# Reading a nanobody's grip on a bacterial sugar-transport protein

The target is subunit IIA of the lactose/cellobiose transporter from Anaerococcus, part of the phosphotransferase system that bacteria use to take up sugars and phosphorylate them. The chain shown may be only one domain of the protein. The binder is a nanobody, a single antibody domain that reaches its target mainly through three loops, CDR1, CDR2 and CDR3. Residues are numbered sequentially along each chain.

Target sequence: MNNLEEICMQLITFAGSAKSSYIEAMTQARYGELDRARDLISKGKDAYSKCHEIHQQMFTENFNLDESMKTILLVHAEDQMMASETICILAEEIIKSYERIINLENKGES

Starting nanobody: QVQLQESGGGLVQAGGSLRLSCAASGSLAGVIEVGWYRQAPGKQREFVAISIYGVGYYAGSVKGRFTISRDNAKNTVYLQMNSLEPEDTAVYYCNVEKNFRQYWGQGTQVTVSA

The two are predicted to dock like this:
């Protein structure tokens, strides 16, 4: 099991980076910074793509999961990956919604 | 919003010990992940230690020598570094995740001389 902890930590790190970028993207979109928000989505997706590549290694390698500490770490890594994927989907929908709101506000000012 | 400030770095001889502290401006209650990363000159930032639900996990290069802990009453995360080696020389960064946001400190320099 000498590589499982390392793989899980890489998953947690990249998933955490992705989630943070997606959350900030929604904040930037709320303030009307749509280009910045889209850049943050792209950065988050780059981080998540590394997470996905690393995650595939778990299914092609034979890891021993008998230790409960390693189980907690593995469950946390999987949970953070699913959270990152879910937040990405929602962040993209929120950005689209703010784009429409901004367009309506601009029409109302004209 | 959490602001993090590391302290406790400095110059130490090989074989020595240092304790790093990371003071948080906001409450760490309920925070599941706290961690330490480091970056040596010309290298990528690398994982050192993380506490998940109070359980510590460590990079192989520091396992057995470093210990992560925290004191929620003081809103502070610690890294105890023993048996320091010149290869441990780096800027050490505290990391906390709260509400799916990652917060980073400014870093503290650790220099281990032969």

Every structure here is a model, and every verdict on binding is computed from the modelled interface; nothing has been measured.

## The site on the target

The nanobody sits on a helical surface with three kinds of ground. At one edge lie the acidic Glu5 and Glu6. In the middle are the nonpolar Met9, Met69 and Leu73, with His76 close by. On the far side, Lys19, Ile23, Glu24 and Ile87 surround CDR3, next to the small residues Gly16 and Ser20.

In the starting model, the binder's Glu33 hydrogen-bonds to His76, and its Ile50, Ile52, Val55 and Tyr57 cover the middle. Lys63 forms a salt bridge with Glu5. In CDR3, Glu97 pairs with Lys19 and Arg101 with Glu24. What happens when these residues change?

## All three loops, from His76 to Lys19

Problem: Rank the variant with E33Q (CDR1), I52V and A59P (CDR2) and F100H (CDR3) against the starting design: which binds the target more strongly?

Solution: The variant is predicted to bind more strongly. Gln33 keeps the hydrogen bond to His76, Val52 still rests on His76, and His100 covers Lys19, Ile23 and Ile87 as Phe100 did. The clearest new contact is Pro59 against Glu6, where Ala59 had no steady partner. Perhaps the larger nonpolar surface of proline helps, but four changes came together and none can claim the gain. All four are carried forward.

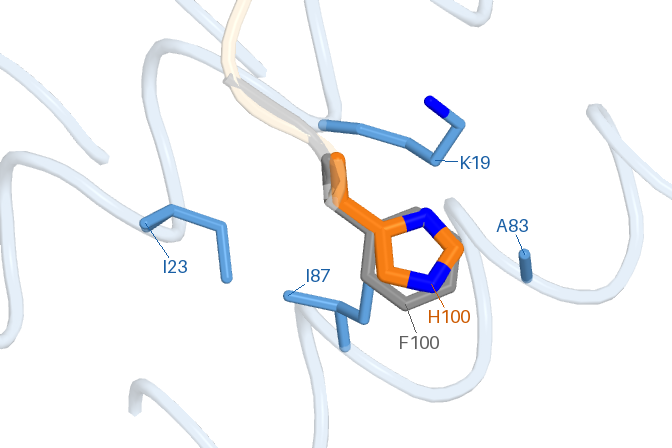
Close-up of F100H, with the old side chain in gray, the new one in orange and the target's Lys19, Ile23, Ala83 and Ile87 in blue. The close-ups each come from a single predicted structure, whose polar contacts are dashed; the discussion ignores those that don't recur across predictions.

Problem: Is the V55H (CDR2) and Q102W (CDR3) variant a stronger or weaker binder than the best design so far?

Solution: Neither; it is predicted to be about on par. His55 still touches Met69, as Val55 did. Trp102 keeps its backbone hydrogen bond to Ser20 and spreads from Gly16 and Ser20 onto Thr13 and Ser17. The larger aromatic surface explains the wider contact, yet that contact brings no predicted gain. Neither change is kept.

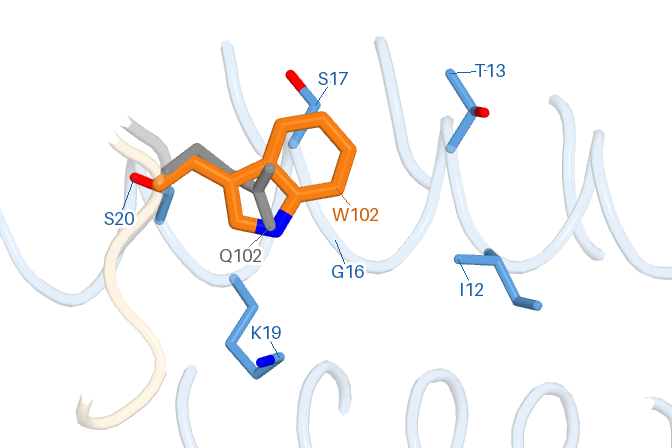
Close-up of Q102W, with the target's Ile12, Thr13, Gly16, Ser17, Lys19 and Ser20.

## Position 57 and the floor of CDR2

Problem: Classify the V52D and Y57F variant, both changes in CDR2, as affinity-enhancing, affinity-reducing or neutral toward the target.

Solution: Strongly affinity-reducing, by prediction. Val52 rested on His76. Tyr57 covered Met9, Met69 and Leu73, and its side chain hydrogen-bonded to the backbone of Met69. Neither replacement can be placed reliably. A likely reason is that Asp52 brings a charge to a spot where a nonpolar side chain had been sitting. The best design so far stands.

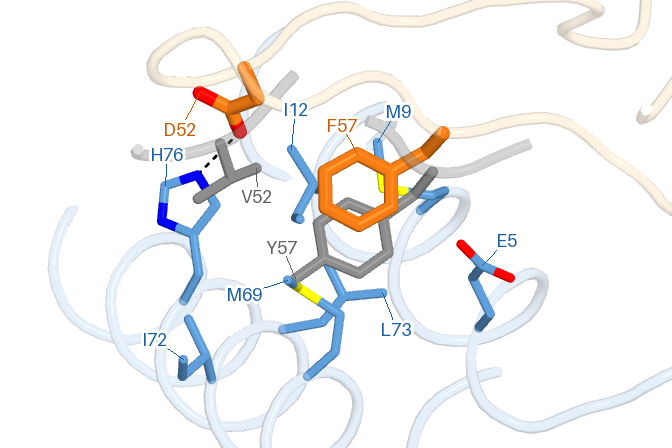
Close-up of V52D and Y57F, with the target's Glu5, Met9, Ile12, Met69, Ile72, Leu73 and His76.

Problem: If the I50F and Y57K variant were made, again with both changes in CDR2, would it lose grip on the target?

Solution: Yes, its grip is expected to loosen, by a plain margin. Ile50 sat against Met9, beside Tyr57, and the model gives no dependable position for either new side chain. Phe50 is bulkier than isoleucine and may not fit as well against Met9, though the two changes can't be separated. Both are dropped.

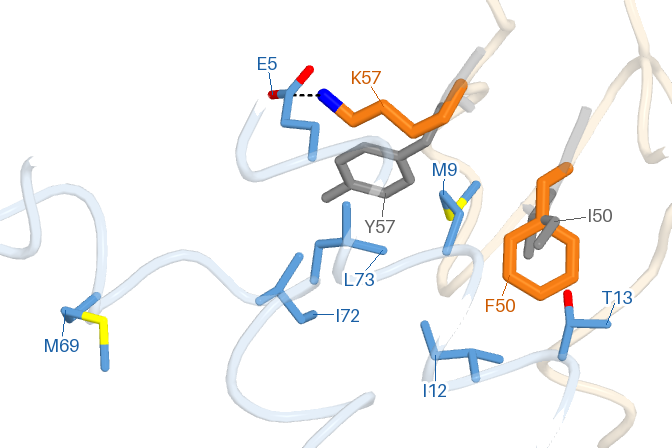
Close-up of I50F and Y57K, with the target's Glu5, Met9, Ile12, Thr13, Met69, Ile72 and Leu73.

Problem: What is the expected binding outcome of Y57S alone?

Solution: Probably improved binding. Tyr57 gives up Met69 entirely, both the packing and the hydrogen bond to its backbone. In return, Ser57 hydrogen-bonds to Glu5 and touches Glu5, Met9 and Leu73, while the backbone of the neighbouring Tyr58 also bonds to Glu5. The inference is that a small polar side chain suits the ground beside this acidic residue better than a large ring. As a single change, Y57S earns the credit itself, and it joins the best design so far.

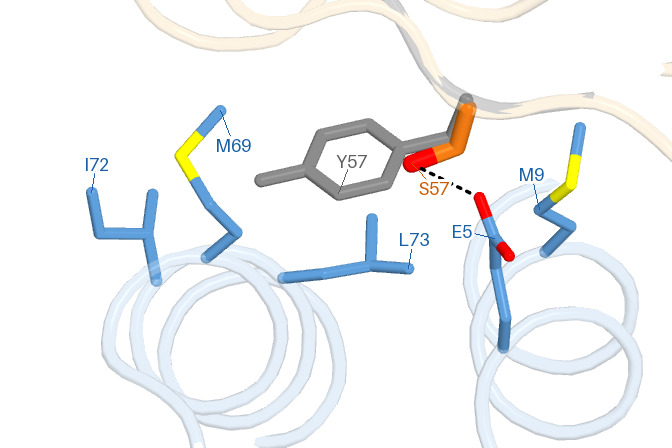
Close-up of Y57S, with the target's Glu5, Met9, Met69, Ile72 and Leu73.

## Both ends of the site: CDR2 with CDR3

Problem: V55H and Q102W return together, now on a design with Ser57. Rank this variant against the best design so far: which binds the target more strongly?

Solution: The best design so far, by a large predicted margin. Val55 had held Met69, and Gln102 had held Gly16 and Ser20; now neither new residue has a trustworthy placement. The same pair came out even when residue 57 was tyrosine, so its effect seems to depend on the surroundings. The contacts don't show why.

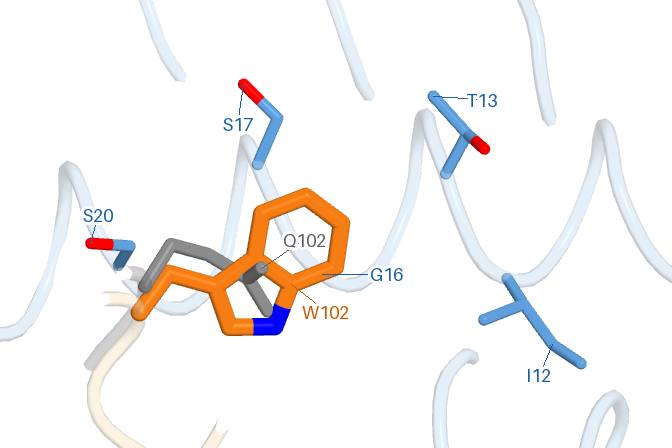
Close-up of Q102W, with the target's Ile12, Thr13, Gly16, Ser17 and Ser20.

Problem: Is the variant with V55F, G56E and P59V (CDR2) and R101Y (CDR3) a stronger or weaker binder than the best design so far?

Solution: Far weaker, by prediction. Val55 touched Met69, Gly56 only brushed Glu5, and Pro59 lay against Glu6 and Met9. Arg101 did the most, with a salt bridge to Glu24, a hydrogen bond to Thr27 and contact with Ile23. None of the four replacements settles into a credible position. Tyrosine has no positive charge to offer Glu24, which may be part of the loss, but the four changes can't be told apart. None is kept.

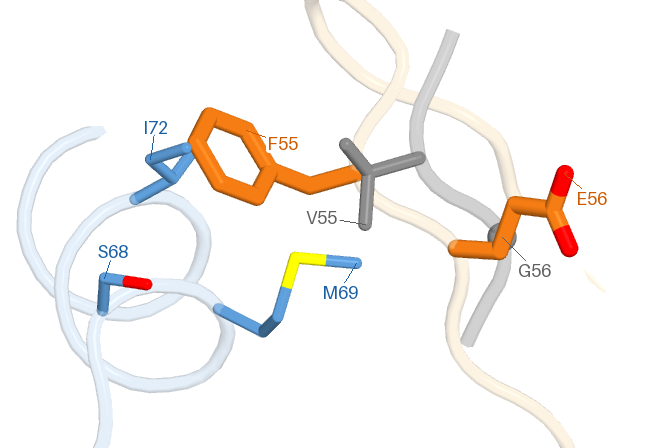
Close-up of V55F and G56E, with the variant laid onto the earlier design's pose and the target's Ser68, Met69 and Ile72 drawn.

## The His76 corner and the ends of the loops

Problem: Classify the I32P (CDR1) and V52S (CDR2) variant as affinity-enhancing, affinity-reducing or neutral toward the target.

Solution: Strongly affinity-reducing, by prediction. Ile32 and Val52 both rested on His76, and the model is unsure where their replacements go. Serine offers less nonpolar surface than valine, which could weaken this corner, though I32P may matter as much. The best design so far is unchanged.

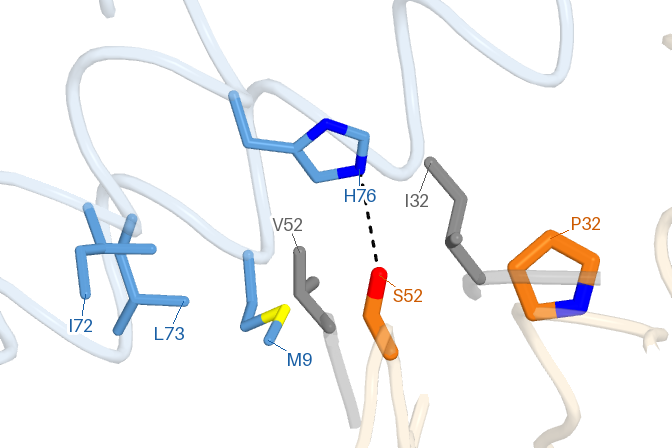
Close-up of I32P and V52S, with the target's Met9, Ile72, Leu73 and His76.

Problem: If the Y58I (CDR2) and Q102H (CDR3) variant were made, would it lose grip on the target?

Solution: Yes, its grip is expected to loosen greatly. Tyr58 bonded to Glu5 through its backbone, and Gln102 bonded to Ser20 in the same way while also touching Gly16 and Ser20. Isoleucine and histidine have the same backbone groups, so the old contacts alone don't explain so large a loss, and the new ones can't be read with confidence. Both changes are set aside.

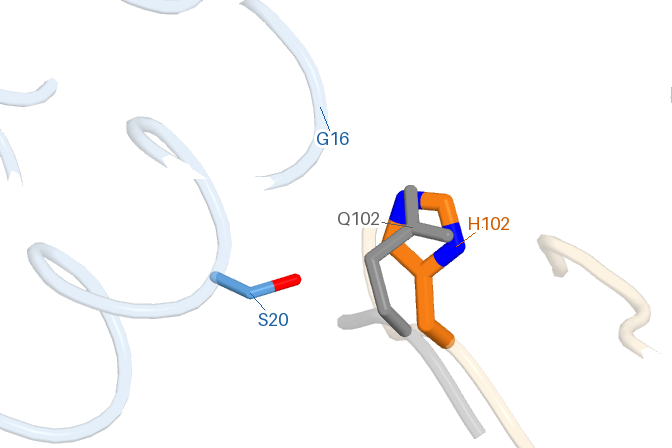
Close-up of Q102H, with the target's Gly16 and Ser20.

Problem: What is the expected binding outcome of Y53F, S57D, Y58I and P59I, four changes along CDR2?

Solution: Probably much diminished binding. Ile58 gains Met9 and Leu73, but little else remains. Phe53, Asp57 and Ile59 have no steady partner on the target, and the backbone bonds from residues 58 and 60 to Glu5 and Glu6 are gone. Asp57 would put a negative charge near the negative Glu5, a plausible source of trouble, though three other changes share the blame. The best design so far keeps its CDR2.

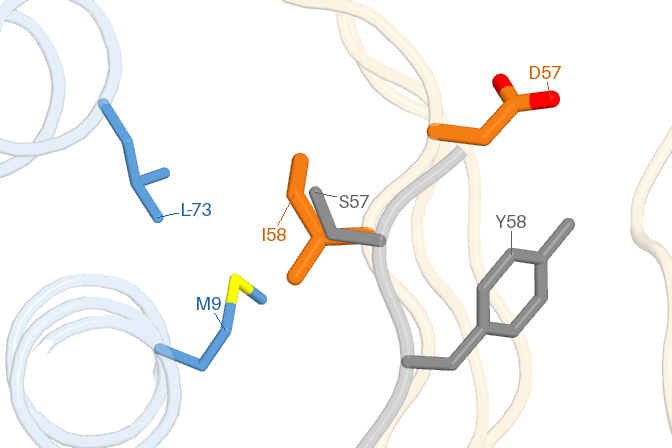
Close-up of S57D and Y58I, with the old binder laid onto the new pose and the target's Met9 and Leu73 drawn.

Problem: Rank the V55T and S57I variant, with both changes in CDR2, against the best design so far: which binds the target more strongly?

Solution: The best design so far, by a wide predicted margin. Val55 touched Met69, while Ser57 bonded to Glu5 and reached Met9 and Leu73. The replacements have no clear placement. Isoleucine's side chain can't hydrogen-bond to Glu5, which may contribute, but V55T can't be ruled out as the cause. Neither is adopted.

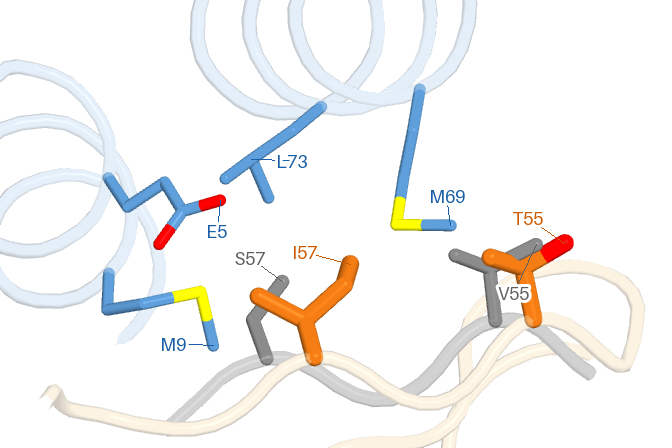
Close-up of V55T and S57I, with the target's Glu5, Met9, Met69 and Leu73.

## Position 100, between Lys19 and Ile87

Problem: Is the I50T (CDR2) and H100L (CDR3) variant a stronger or weaker binder than the best design so far?

Solution: Much weaker, by prediction. Ile50 held Met9. His100, in the current model, hydrogen-bonds to Lys19 and covers Ile23 and Ile87. The new side chains have no reliable position. Thr50 is smaller and more polar than isoleucine, so it probably suits Met9 less well, but H100L may be just as costly. Both are discarded.

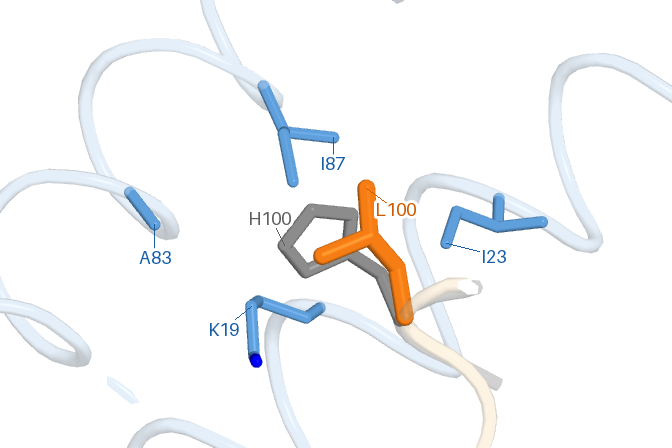
Close-up of H100L, with the target's Lys19, Ile23, Ala83 and Ile87.

Problem: Classify the H100L and Q102M variant, both changes in CDR3, as affinity-enhancing, affinity-reducing or neutral toward the target.

Solution: Strongly affinity-reducing, by prediction, and this time the contacts can be read. Leu100 still covers Lys19, Ile23 and Ile87, but the hydrogen bond to Lys19 is gone. Met102 keeps Gly16 and the backbone bond to Ser20, losing only its packing on Ser20. The missing polar contact at position 100 may matter, yet so large a drop is more than these modest losses explain.

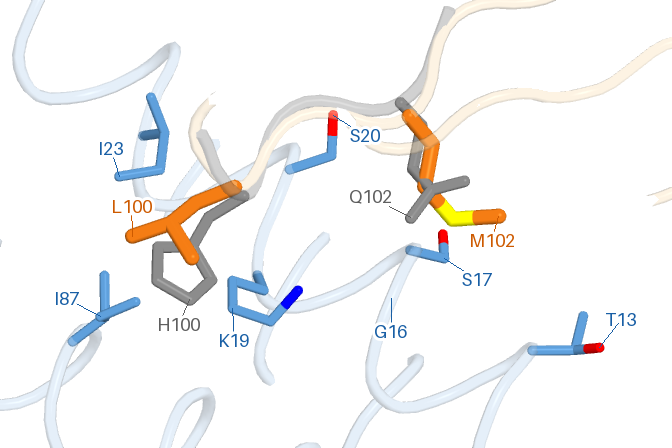
Close-up of H100L and Q102M, with the target's Thr13, Gly16, Ser17, Lys19, Ser20, Ile23 and Ile87.

Problem: If the variant with Y58K and P59T (CDR2) and E97D and H100W (CDR3) were made, would it lose grip on the target?

Solution: Yes, its grip is expected to loosen greatly. The old residues bonded to Glu5 (Tyr58, by its backbone), touched Glu6 and Met9 (Pro59), and held Lys19 from two positions (Glu97 and His100). The new ones have no dependable pose. Asp97 keeps the negative charge on a shorter side chain and may reach Lys19 less well, but no single change can be blamed.

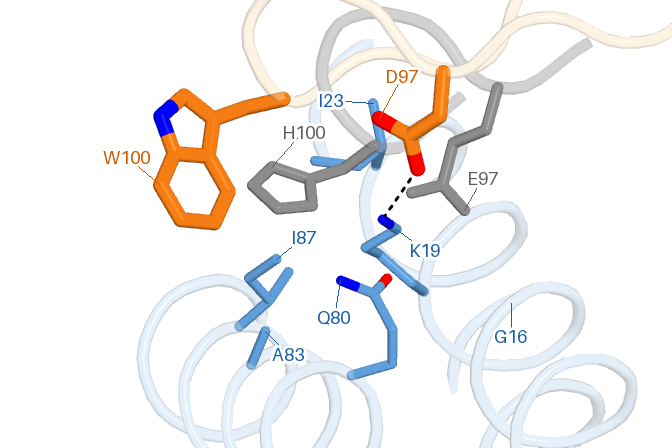
Close-up of E97D and H100W, with the target's Gly16, Lys19, Ile23, Gln80, Ala83 and Ile87.

Problem: What is the expected binding outcome of Y53T, G56D and Y58T (CDR2) with H100R (CDR3)?

Solution: Probably far poorer binding. Tyr53 and Gly56 had only light contact with Ile72 and Glu5, so the larger stakes lie with Tyr58's backbone bond to Glu5 and with His100. Arg100 would set a positive charge near the positive Lys19, and that repulsion may hurt. The model places none of the four securely, so this stays a guess, and the best design so far holds.

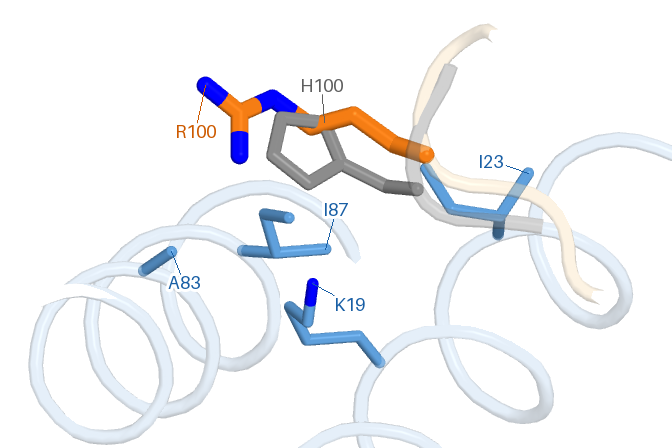
Close-up of H100R, with the variant laid onto the earlier design's pose and the target's Lys19, Ile23, Ala83 and Ile87 drawn.

## Position 102, and position 53 across the interface

Problem: Rank Q102W, alone in CDR3, against the best design so far: which binds the target more strongly?

Solution: Neither; they are predicted to be equivalent. Trp102 keeps the backbone bond to Ser20 and adds Thr13 and Ser17 to Gly16 and Ser20. More aromatic surface again means more contact without a predicted gain. This also sheds light on the earlier pair: since Q102W is neutral alone, the heavy loss beside Ser57 points to V55H, or to the two in combination. The change isn't kept here.

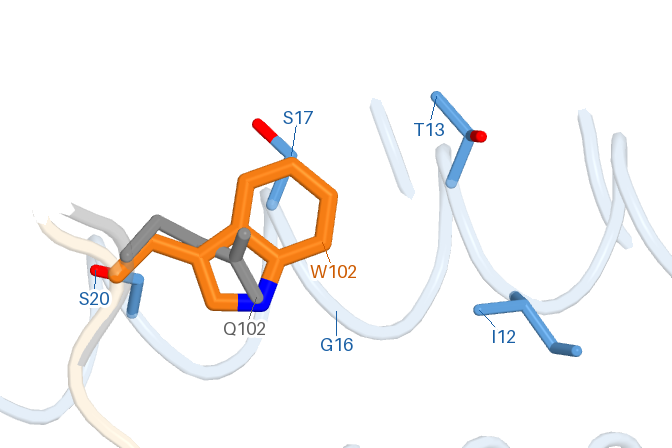
Close-up of Q102W, with the target's Ile12, Thr13, Gly16, Ser17 and Ser20.

Problem: Is the Y53R (CDR2) and Q102W (CDR3) variant a stronger or weaker binder than the best design so far?

Solution: Stronger, by prediction. Trp102 makes the same contacts as before. Arg53 has no steady partner on the target, where Tyr53 had only brushed Ile72, and Ser57 loses its hydrogen bond to Glu5. Because Q102W alone is neutral, the gain seems to come from Y53R or from the pairing, but the contacts don't show how. Both changes are carried forward.

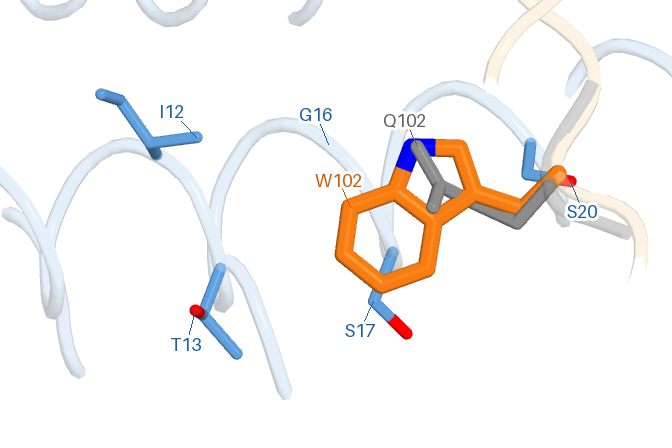
Close-up of Q102W, with the target's Ile12, Thr13, Gly16, Ser17 and Ser20.

This last variant is the best design overall, and it is predicted to bind far more strongly than the starting nanobody. It carries E33Q, I52V, Y53R, Y57S, A59P, F100H and Q102W.

Final design: QVQLQESGGGLVQAGGSLRLSCAASGSLAGVIQVGWYRQAPGKQREFVAISVRGVGSYPGSVKGRFTISRDNAKNTVYLQMNSLEPEDTAVYYCNVEKNHRWYWGQGTQVTVSA

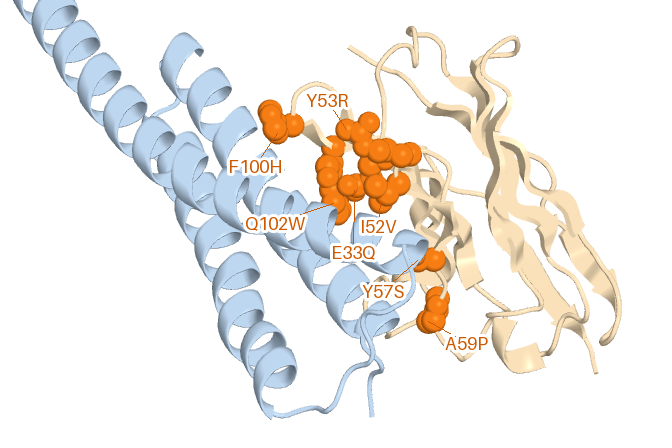
The whole final complex, with the target in pale blue, the binder in pale orange and the side chains that differ from the start shown as orange spheres.

## What this target wants from a binder

The predictions favor a nonpolar centre. Ile32 and Val52 rest on His76, with Gln33 hydrogen-bonding to it, while Ile50 meets Met9 and Val55 meets Met69. Aspartate or serine at 52, and phenylalanine or threonine at 50, appear only in losing variants, always with other changes. Position 55 is best left as valine: histidine there was tolerated beside Tyr57 but not beside Ser57.

At the acidic edge, the clearest lesson is a small polar residue at 57, since Y57S won alone. Its hydrogen bond to Glu5 isn't essential, because the final design lacks it. Aspartate and isoleucine at 57 are best avoided, though both were tested in company. Pro59 and Lys63 complete this edge, touching Glu6 and pairing with Glu5.

Around CDR3, the predictions favor keeping charges matched: Glu97 with Lys19, and Arg101 with Glu24. Position 100 seems to want histidine, which can both hydrogen-bond to Lys19 and cover Ile23 and Ile87; leucine, tryptophan and arginine all sat in variants that lost badly. Position 102 accepts glutamine or tryptophan about equally, so extra contact there is no promise of extra strength. Arg53 is worth keeping, with the reason left open.